# Nanobody mutations against a collagen VII domain

The target was a fibronectin type-III domain of the human collagen alpha-1(VII) chain.

Target sequence: VEQTLRPVILGPTSILLSWNLVPEARGYRLEWRRETGLEPPQKVVLPSDVTRYQLDGLQPGTEYRLTLYTLLEGHEVATPATVVPTGPELP

Starting nanobody, numbered sequentially along the chain: EVQLVESGGGLVQAGGSLRLSCVASGITVEDYQLAWYRQPPGNERDWVATIADDIIAYADSVKGRFTVSRDNAKNTLYLQMNSLEPEDTATYYCWDHTERIWGQGTLVTVSS

Here is the predicted structure of the unmutated complex.
């Protein structure tokens, strides 16, 4: 299954993510964490017909490691990890 | 190497319109995520809009009044601002997310 996680940076605290609809998917799980942080990833589980999700409340000027899991019958497939910085810290 | 130059700012009466330009060099506006930010006098810079591929997103405060576009042949990003209000008074900046650079800014003053 070919899957791509496509980020759009909406400012210093928000990232809009989009991906391809997978017809056989039962849903998706999006995970994110700060690239240099020690905390476990945050996550959200999404319905099979959802192909976009907006992350809010992120730290400015900060790189986030993002992974999308496509949930299938009996298994799941992850995208390669994507590292995306939020918009710049503002003066 | 990479440079963004904003222009088109000025004084305009409330209800008026302006179009800002951001001319890029060293990158192609077609291929990069670009954004407009603004900094009202005495306040912090705020996000206004982002364009990436065929996705354009706007801050709630400008939706329906501002439009982002680009001219790939001129390597230029535009911000069309309509129905301007005094609260839109700010220095407007072009931002390139990939190279992480700002333009120098262009001042827009909206008088009542």
């Amino acid at each position: 299954v070919e899957q791509t996680l496509r980020p759009v940076i909406l400012g210093p605290t928000s990232i809009l993510l989009s991906w391809n609809l997978v017809p056989e998917a039962r849903g998706y799980r999006l995970e994110w964490r700060r690239e240099t942080g020690l905390e476990p990833p945050q996550k959200v589980v999404l319905p099979s017909d959802v192909t976009r999700y907006q992350l809010d409340g992120l730290q400015p000027g900060t790189e986030y490691r993002l992974t999308l899991y496509t949930l299938l019958e009996g298994h799941e497939v992850a995208t390669p990890a994507t590292v995306v910085p939020t918009g710049p810290e503002l003066p | 190497e990479v440079q963004l130059v904003e222009s088109g700012g000025g004084l305009v009466q409330a209800g008026g319109s302006l179009r800002l330009s951001c001319v890029a060099s060293g990158i192609t506006v077609e291929d990069y995520q670009l954004a407009w930010y603004r900094q009202p006098p005495g306040n912090e810079r705020d996000w206004v809009a982002t364009i990436a591929d065929d996705i354009i997103a706007y801050a709630d405060s400008v939706k329906g009044r501002f439009t982002v576009s680009r001219d790939n042949a001129k390597n230029t990003l535009y911000l069309q601002m309509n129905s301007l209000e005094p609260e839109d008074t700010a220095t407007y900046y072009c931002w390139d997310h990939t190279e992480r650079i700002w333009g120098q800014g262009t001042l827009v003053t909206v008088s009542s």

All structures and binding effects described here were computed, not measured in a laboratory.

## CDR1, CDR2 and CDR3 around target Ile9

The first candidate carried Gln33Arg in CDR1, where the glutamine hydrogen-bonded to the backbone of target Pro7 and Ile9. Under this mutation, predicted binding was worse, and the starting design remained the reference. The variant could not be placed reliably on the target. Arginine's long, charged side chain probably suited this stretch of backbone less well than a compact, neutral amide.

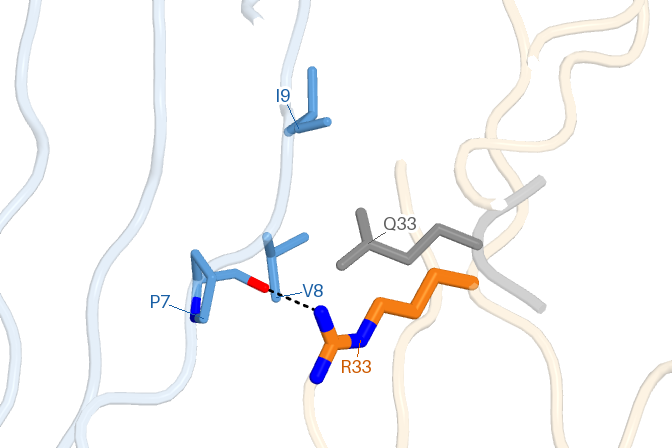
Gln33Arg beside target Pro7, Val8 and Ile9, with the old side chain gray, the new one orange and target residues blue. The close-ups each come from a single predicted structure, whose polar contacts are dashed; the description keeps to bonds found in a majority of the models.

Next came Ala57Asn and His97Ala. Ala57 in CDR2 grazed target Leu10, while His97 in CDR3 lay against target Ile9. Placed in the reference, the pair shifted predicted binding unfavorably and was dropped. No dependable complex emerged. Alanine may have left a gap beside Ile9, or asparagine may have crowded Leu10.

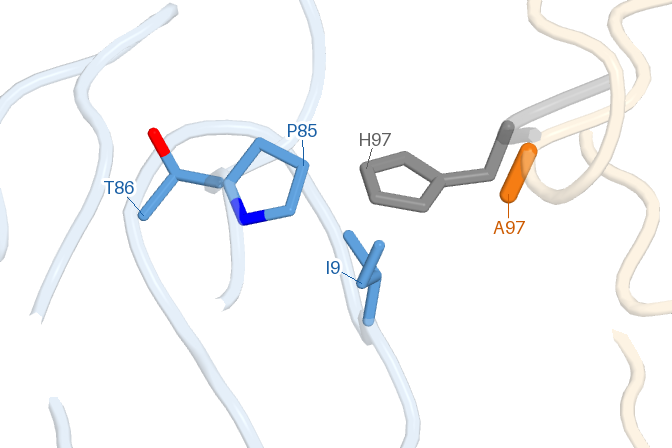
His97Ala near target Ile9, Pro85 and Thr86.

Thr50Asp, Ile55Leu, His97Tyr and Arg100Lys were then combined. Thr50 hydrogen-bonded to the backbone of target Ile9, Ile55 rested on target Val8, His97 met Ile9, and Arg100 brushed target Pro85. Modeling suggested that this set greatly loosened binding, so the reference stood. The binding pose was uncertain. A charge beside the backbone and a larger ring at 97 were plausible liabilities, though neither was isolated.

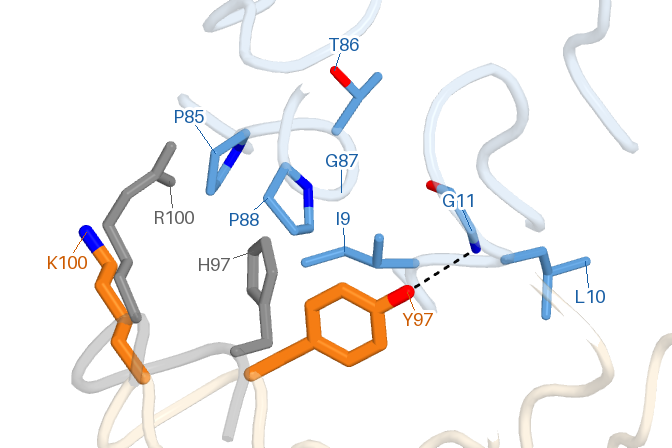
His97Tyr and Arg100Lys near target Ile9 and Pro85 through Pro88.

Ile55Ser, Trp95Phe and His97Trp replaced side chains that lay against target Val8, Pro88 and Ile9, respectively. The predicted interaction suffered badly, and the candidate was set aside. With no trustworthy pose, the cause was open: the changes at 55 and 95 removed nonpolar surface, while tryptophan may have overfilled position 97.

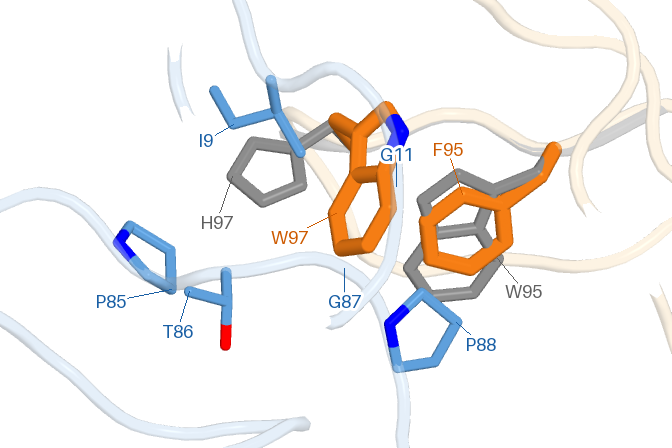
His97Trp and Trp95Phe, laid onto the earlier design's pose, near target Ile9, Pro85 and Pro88.

Gln33His revisited the glutamine that bonded to the backbone of target Pro7 and Ile9. By the model's reckoning, this variant was a stronger binder, and it became the reference. His33 kept a hydrogen bond to Ile9 and lay against Val8 and Ile9. Binder Thr50 took over from Ala52 on Val8, and framework Tyr37 moved from target Pro12 to Gly11. The compact ring probably helped by adding packing while still serving the backbone.

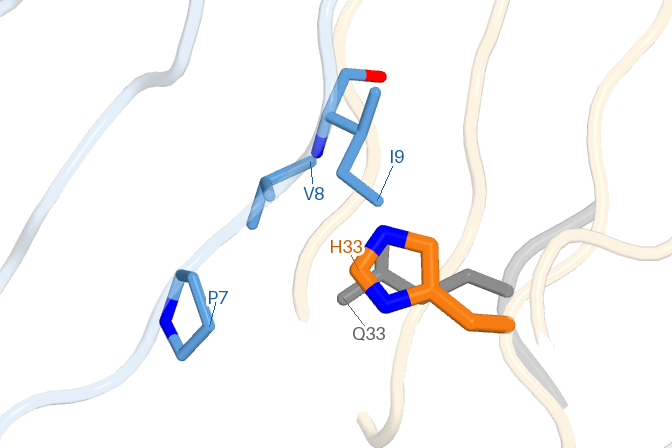
Gln33His beside target Pro7, Val8 and Ile9.

## CDR2 and CDR3 at target Val8 and Pro85

The next candidate combined Ile55Leu, Ile56Ala, Thr98Tyr and Glu99Asn. Of the old residues, only Ile55 had a steady partner, target Val8. With these mutations, computed binding was better, and all were carried forward. Leu55 still covered Val8, Ala56 and Asn99 stayed free of lasting contacts, and Tyr98 reached target Pro85. Binder His33 traded its Val8 contact and Ile9 hydrogen bond for packing on Pro7, while Tyr37 shifted from target Gly11 to Pro88. Aromatic rings sit well against proline, making Tyr98 a plausible but unproven contributor.

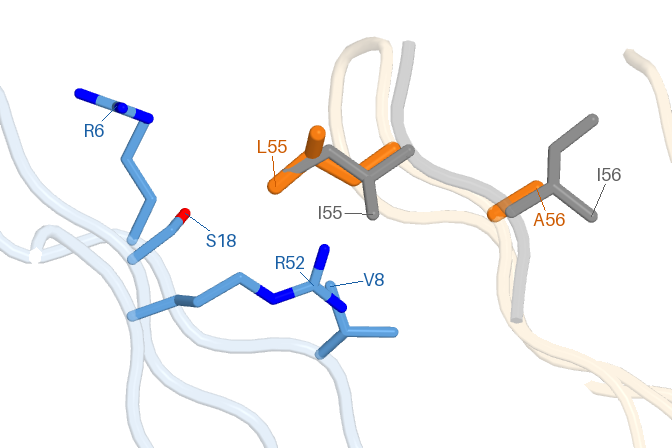
Ile55Leu and Ile56Ala near target Arg6, Val8, Ser18 and Arg52.

Thr50Ile, Leu55Asp, Trp95Leu and His97Tyr followed. Thr50 touched target Val8 and Ile9 and bonded to the latter's backbone; Leu55, Trp95 and His97 met Val8, Pro88 and Ile9, respectively. Introduced into the reference, they shifted predicted binding sharply for the worse and were discarded. The model found no convincing arrangement. Losing the threonine hydroxyl, putting a charge against valine, shrinking position 95 and enlarging 97 could each have contributed.

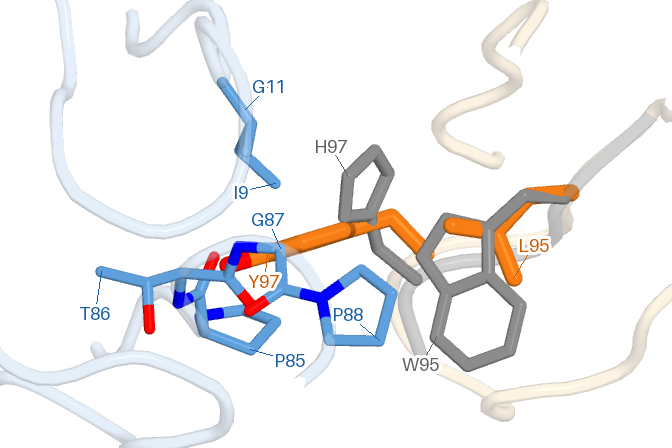
His97Tyr and Trp95Leu, laid onto the earlier design's pose, near target Ile9, Pro85 and Pro88.

His97Leu alone changed the residue resting on target Ile9. The model indicated much looser binding, so histidine stayed. No reliable pose was obtained. Leucine might seem a natural partner for isoleucine, but the result suggested that this position needed polarity or a flatter shape as well as packing.

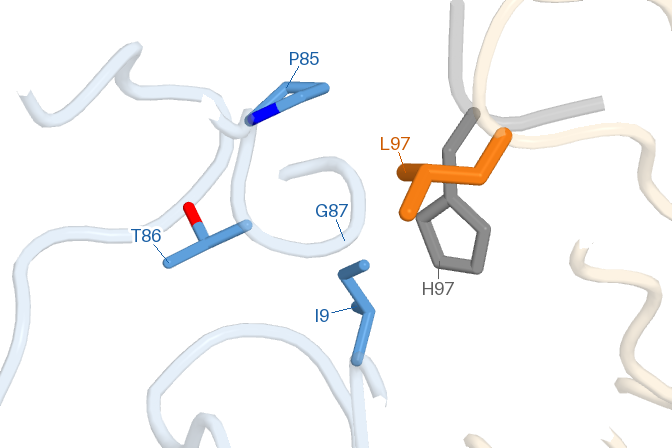
His97Leu near target Ile9, Pro85, Thr86 and Gly87.

## CDR1 and the region around target Arg6

Val29Leu and Glu30Ser altered CDR1 residues with no lasting target contact. The predicted interaction benefited, and this candidate became the reference. Neither new residue engaged the target, but binder His33 regained Val8, and binder Asp54 formed a salt bridge with target Arg6. The effect was presumably indirect, perhaps through loop positioning.

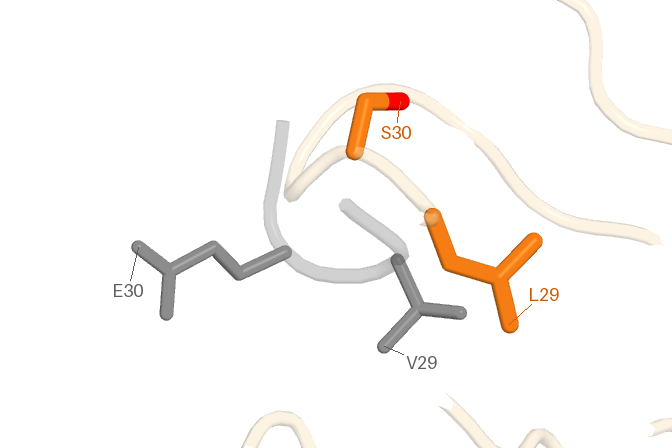
Val29Leu and Glu30Ser, with the old binder laid onto the new pose and no target residue close enough to draw.

Tyr32Phe and Arg100Ser came next. Tyr32 lay against target Pro85, and Arg100 only skimmed target Glu63. The variant was modeled as a weaker binder than the reference and was not kept. Neither replacement held a steady contact. Giving up packing on Pro85, or a long side chain able to reach the target from 100, may have mattered, but their effects could not be separated.

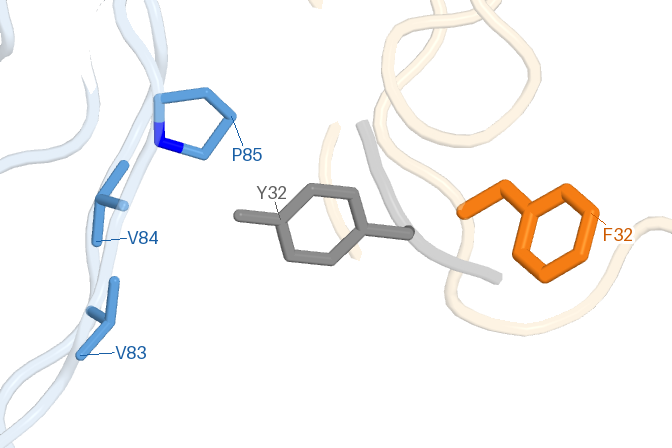
Tyr32Phe near target Val83, Val84 and Pro85.

Asp53Ile and Leu55Tyr changed an aspartate that formed a salt bridge with target Arg6 and a leucine that touched Arg6 and Val8. Under this pair, predicted binding was worse, and the reference was retained. Ile53 had no steady partner. Tyr55 lay against target Val8 and Leu16 and hydrogen-bonded to target Arg52, but these contacts apparently did not make up for those lost at Arg6.

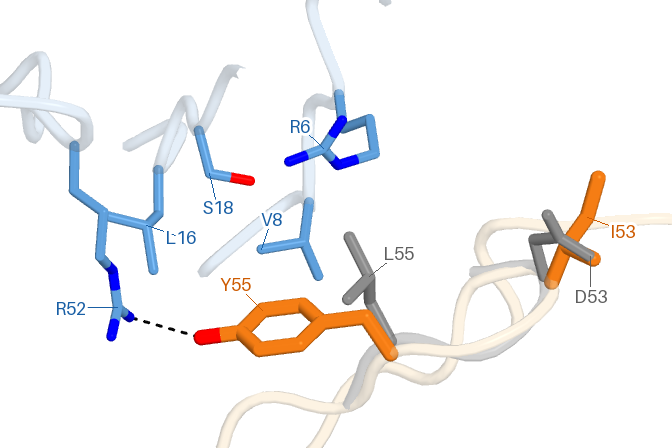
Leu55Tyr and Asp53Ile near target Arg6, Val8, Leu16 and Arg52.

Thr50Asp was then paired with Leu55Arg. Thr50 supplied its backbone bond to target Ile9 and packing on Val8 and Ile9, while Leu55 covered Arg6 and Val8. Placed in the reference, the mutations moved computed binding far in the unfavorable direction and were rejected. The pose shifted, leaving Asp50 against target Leu10 and Arg55 against the like-charged target Arg6. Binder Ala52 picked up Val8, but Asp54 lost its salt bridge. Charge repulsion and the missing backbone bond were both likely costs.

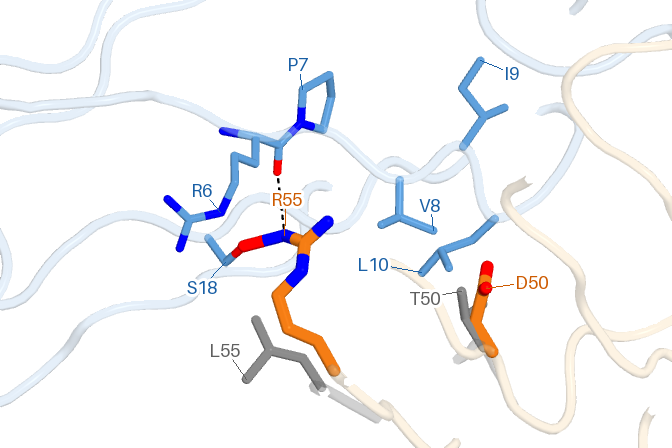
Leu55Arg and Thr50Asp near target Arg6 through Leu10, with the old binder laid onto the new pose.

## The target backbone at Ile9 and Pro85

Another candidate joined Tyr32Asp, His33Asn and His97Asn. Tyr32 touched target Pro85, His33 lay along Pro7, Val8 and Ile9, and His97 rested on Ile9. The modeled complex suggested tighter binding, making this the new reference. Asp32 had no steady contact, so packing from that position was evidently dispensable here. Both asparagines touched Ile9, with Asn33 hydrogen-bonding to the backbone of Pro7 and Ile9 and Asn97 to that of Pro85. Binder Arg100 also bonded to the backbone of target Thr86. Short amides, which can both donate and accept hydrogen bonds, probably suited this exposed backbone, although no mutation was tested alone.

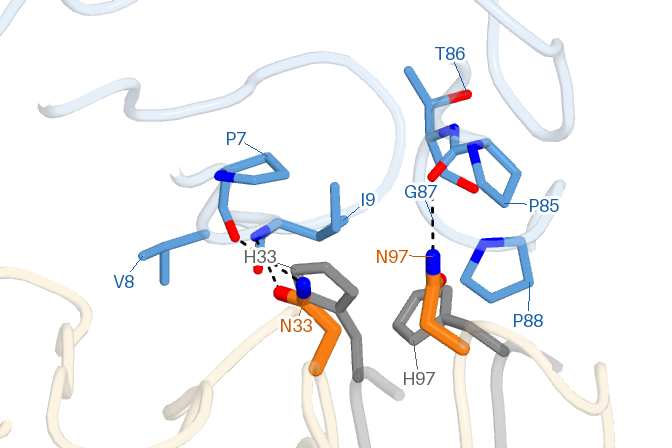
His97Asn and His33Asn near target Pro7, Ile9, Pro85 and Thr86.

Asn97Met replaced the amide that touched target Ile9 and bonded to the Pro85 backbone. The predicted interaction suffered greatly, so asparagine stayed. Met97 lay against Ile9 and Pro85 without the hydrogen bond. Binder Arg100 exchanged its Thr86 bond for a salt bridge with target Glu63 and packing on Pro85, while Tyr98 lost Pro85 and Leu55 lost Arg6. As with leucine earlier, nonpolar contact seemed a poor substitute for a compact polar group.

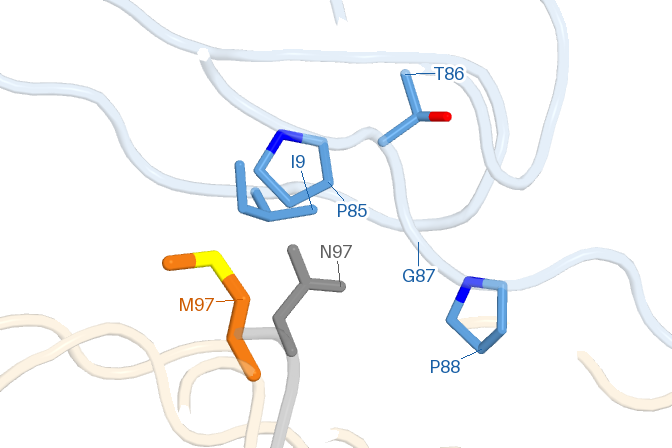
Asn97Met near target Ile9 and Pro85 through Pro88.

## CDR2 along target Val8 and Leu10

Ala57Met enlarged a residue that lightly touched target Val8 and Leu10. By the model's estimate, the variant was a much weaker binder, and alanine was kept. The complex could not be modeled with confidence. Together with the earlier candidate containing Asn57, this suggested little spare room at the position.

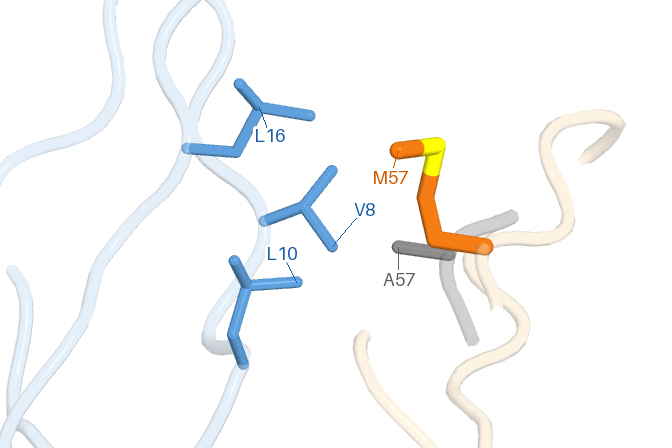
Ala57Met near target Val8, Leu10 and Leu16.

Thr50Asp, Asp54Asn and Arg100Lys altered Thr50's contacts with target Val8 and Ile9, Asp54's salt bridge with target Arg6, and Arg100's bond to the target Thr86 backbone. Under these mutations, predicted binding was far worse, and the reference was unchanged. No credible pose resulted. Every candidate with Asp50 had fared badly, suggesting that a carboxylate was unwelcome there, though other mutations always accompanied it.

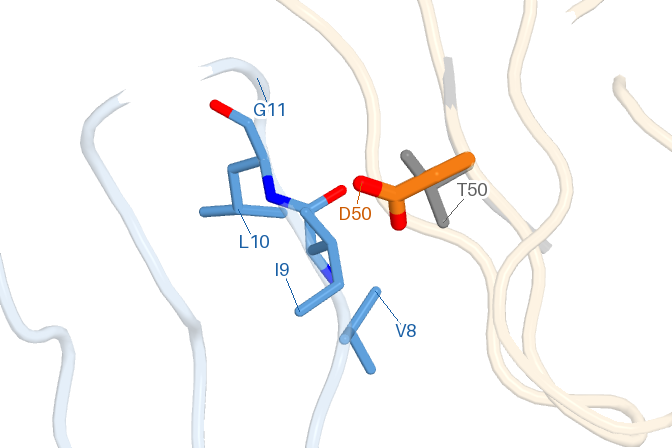
Thr50Asp, laid onto the earlier design's pose, near target Val8 through Gly11.

## The whole interface

The best design carried Val29Leu, Glu30Ser, Tyr32Asp, Gln33Asn, Ile55Leu, Ile56Ala, His97Asn, Thr98Tyr and Glu99Asn. It was predicted to bind far better than the starting nanobody, with a confidently modeled interface.

Final sequence: EVQLVESGGGLVQAGGSLRLSCVASGITLSDDNLAWYRQPPGNERDWVATIADDLAAYADSVKGRFTVSRDNAKNTLYLQMNSLEPEDTATYYCWDNYNRIWGQGTLVTVSS

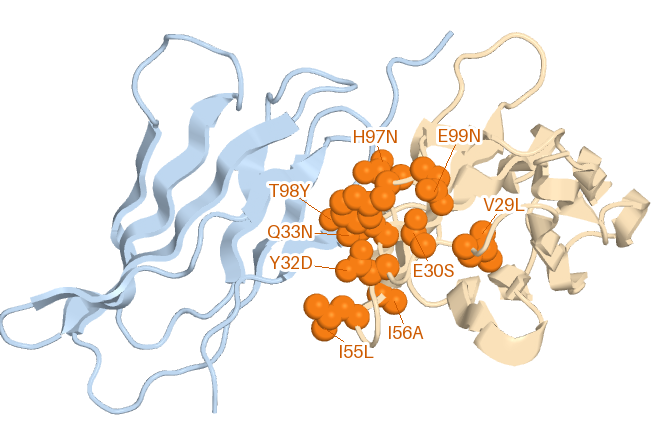
The final complex, with the target pale blue, the binder pale orange and side chains that differ from the start shown as orange spheres.

The predictions favored compact, neutral, polar side chains facing the target's backbone: binder Asn33 at Pro7 and Ile9, Thr50 at Ile9, and Asn97 at Pro85. Arg100 added a bond to target Thr86, and acidic residues at binder 53 and 54 complemented target Arg6.

Around these polar contacts, the favored design placed Leu55 on target Val8, Trp47 on Leu10 and Gly11, and Tyr98 on Pro85. Binder Tyr37, Trp95 and Trp102 covered target Pro88, with Tyr37, Arg45 and Trp102 against Leu90. Of these aromatic and framework contacts, those from positions 37, 45, 47 and 102 were never tested by mutation.

The predictions argued most directly against arginine at binder 33, leucine or methionine at 97, and a long side chain at 57. Evidence from combined mutations also discouraged large aromatic rings at 97, replacing Thr50, shrinking Trp95, putting a charge at 55, and removing the acids that face target Arg6.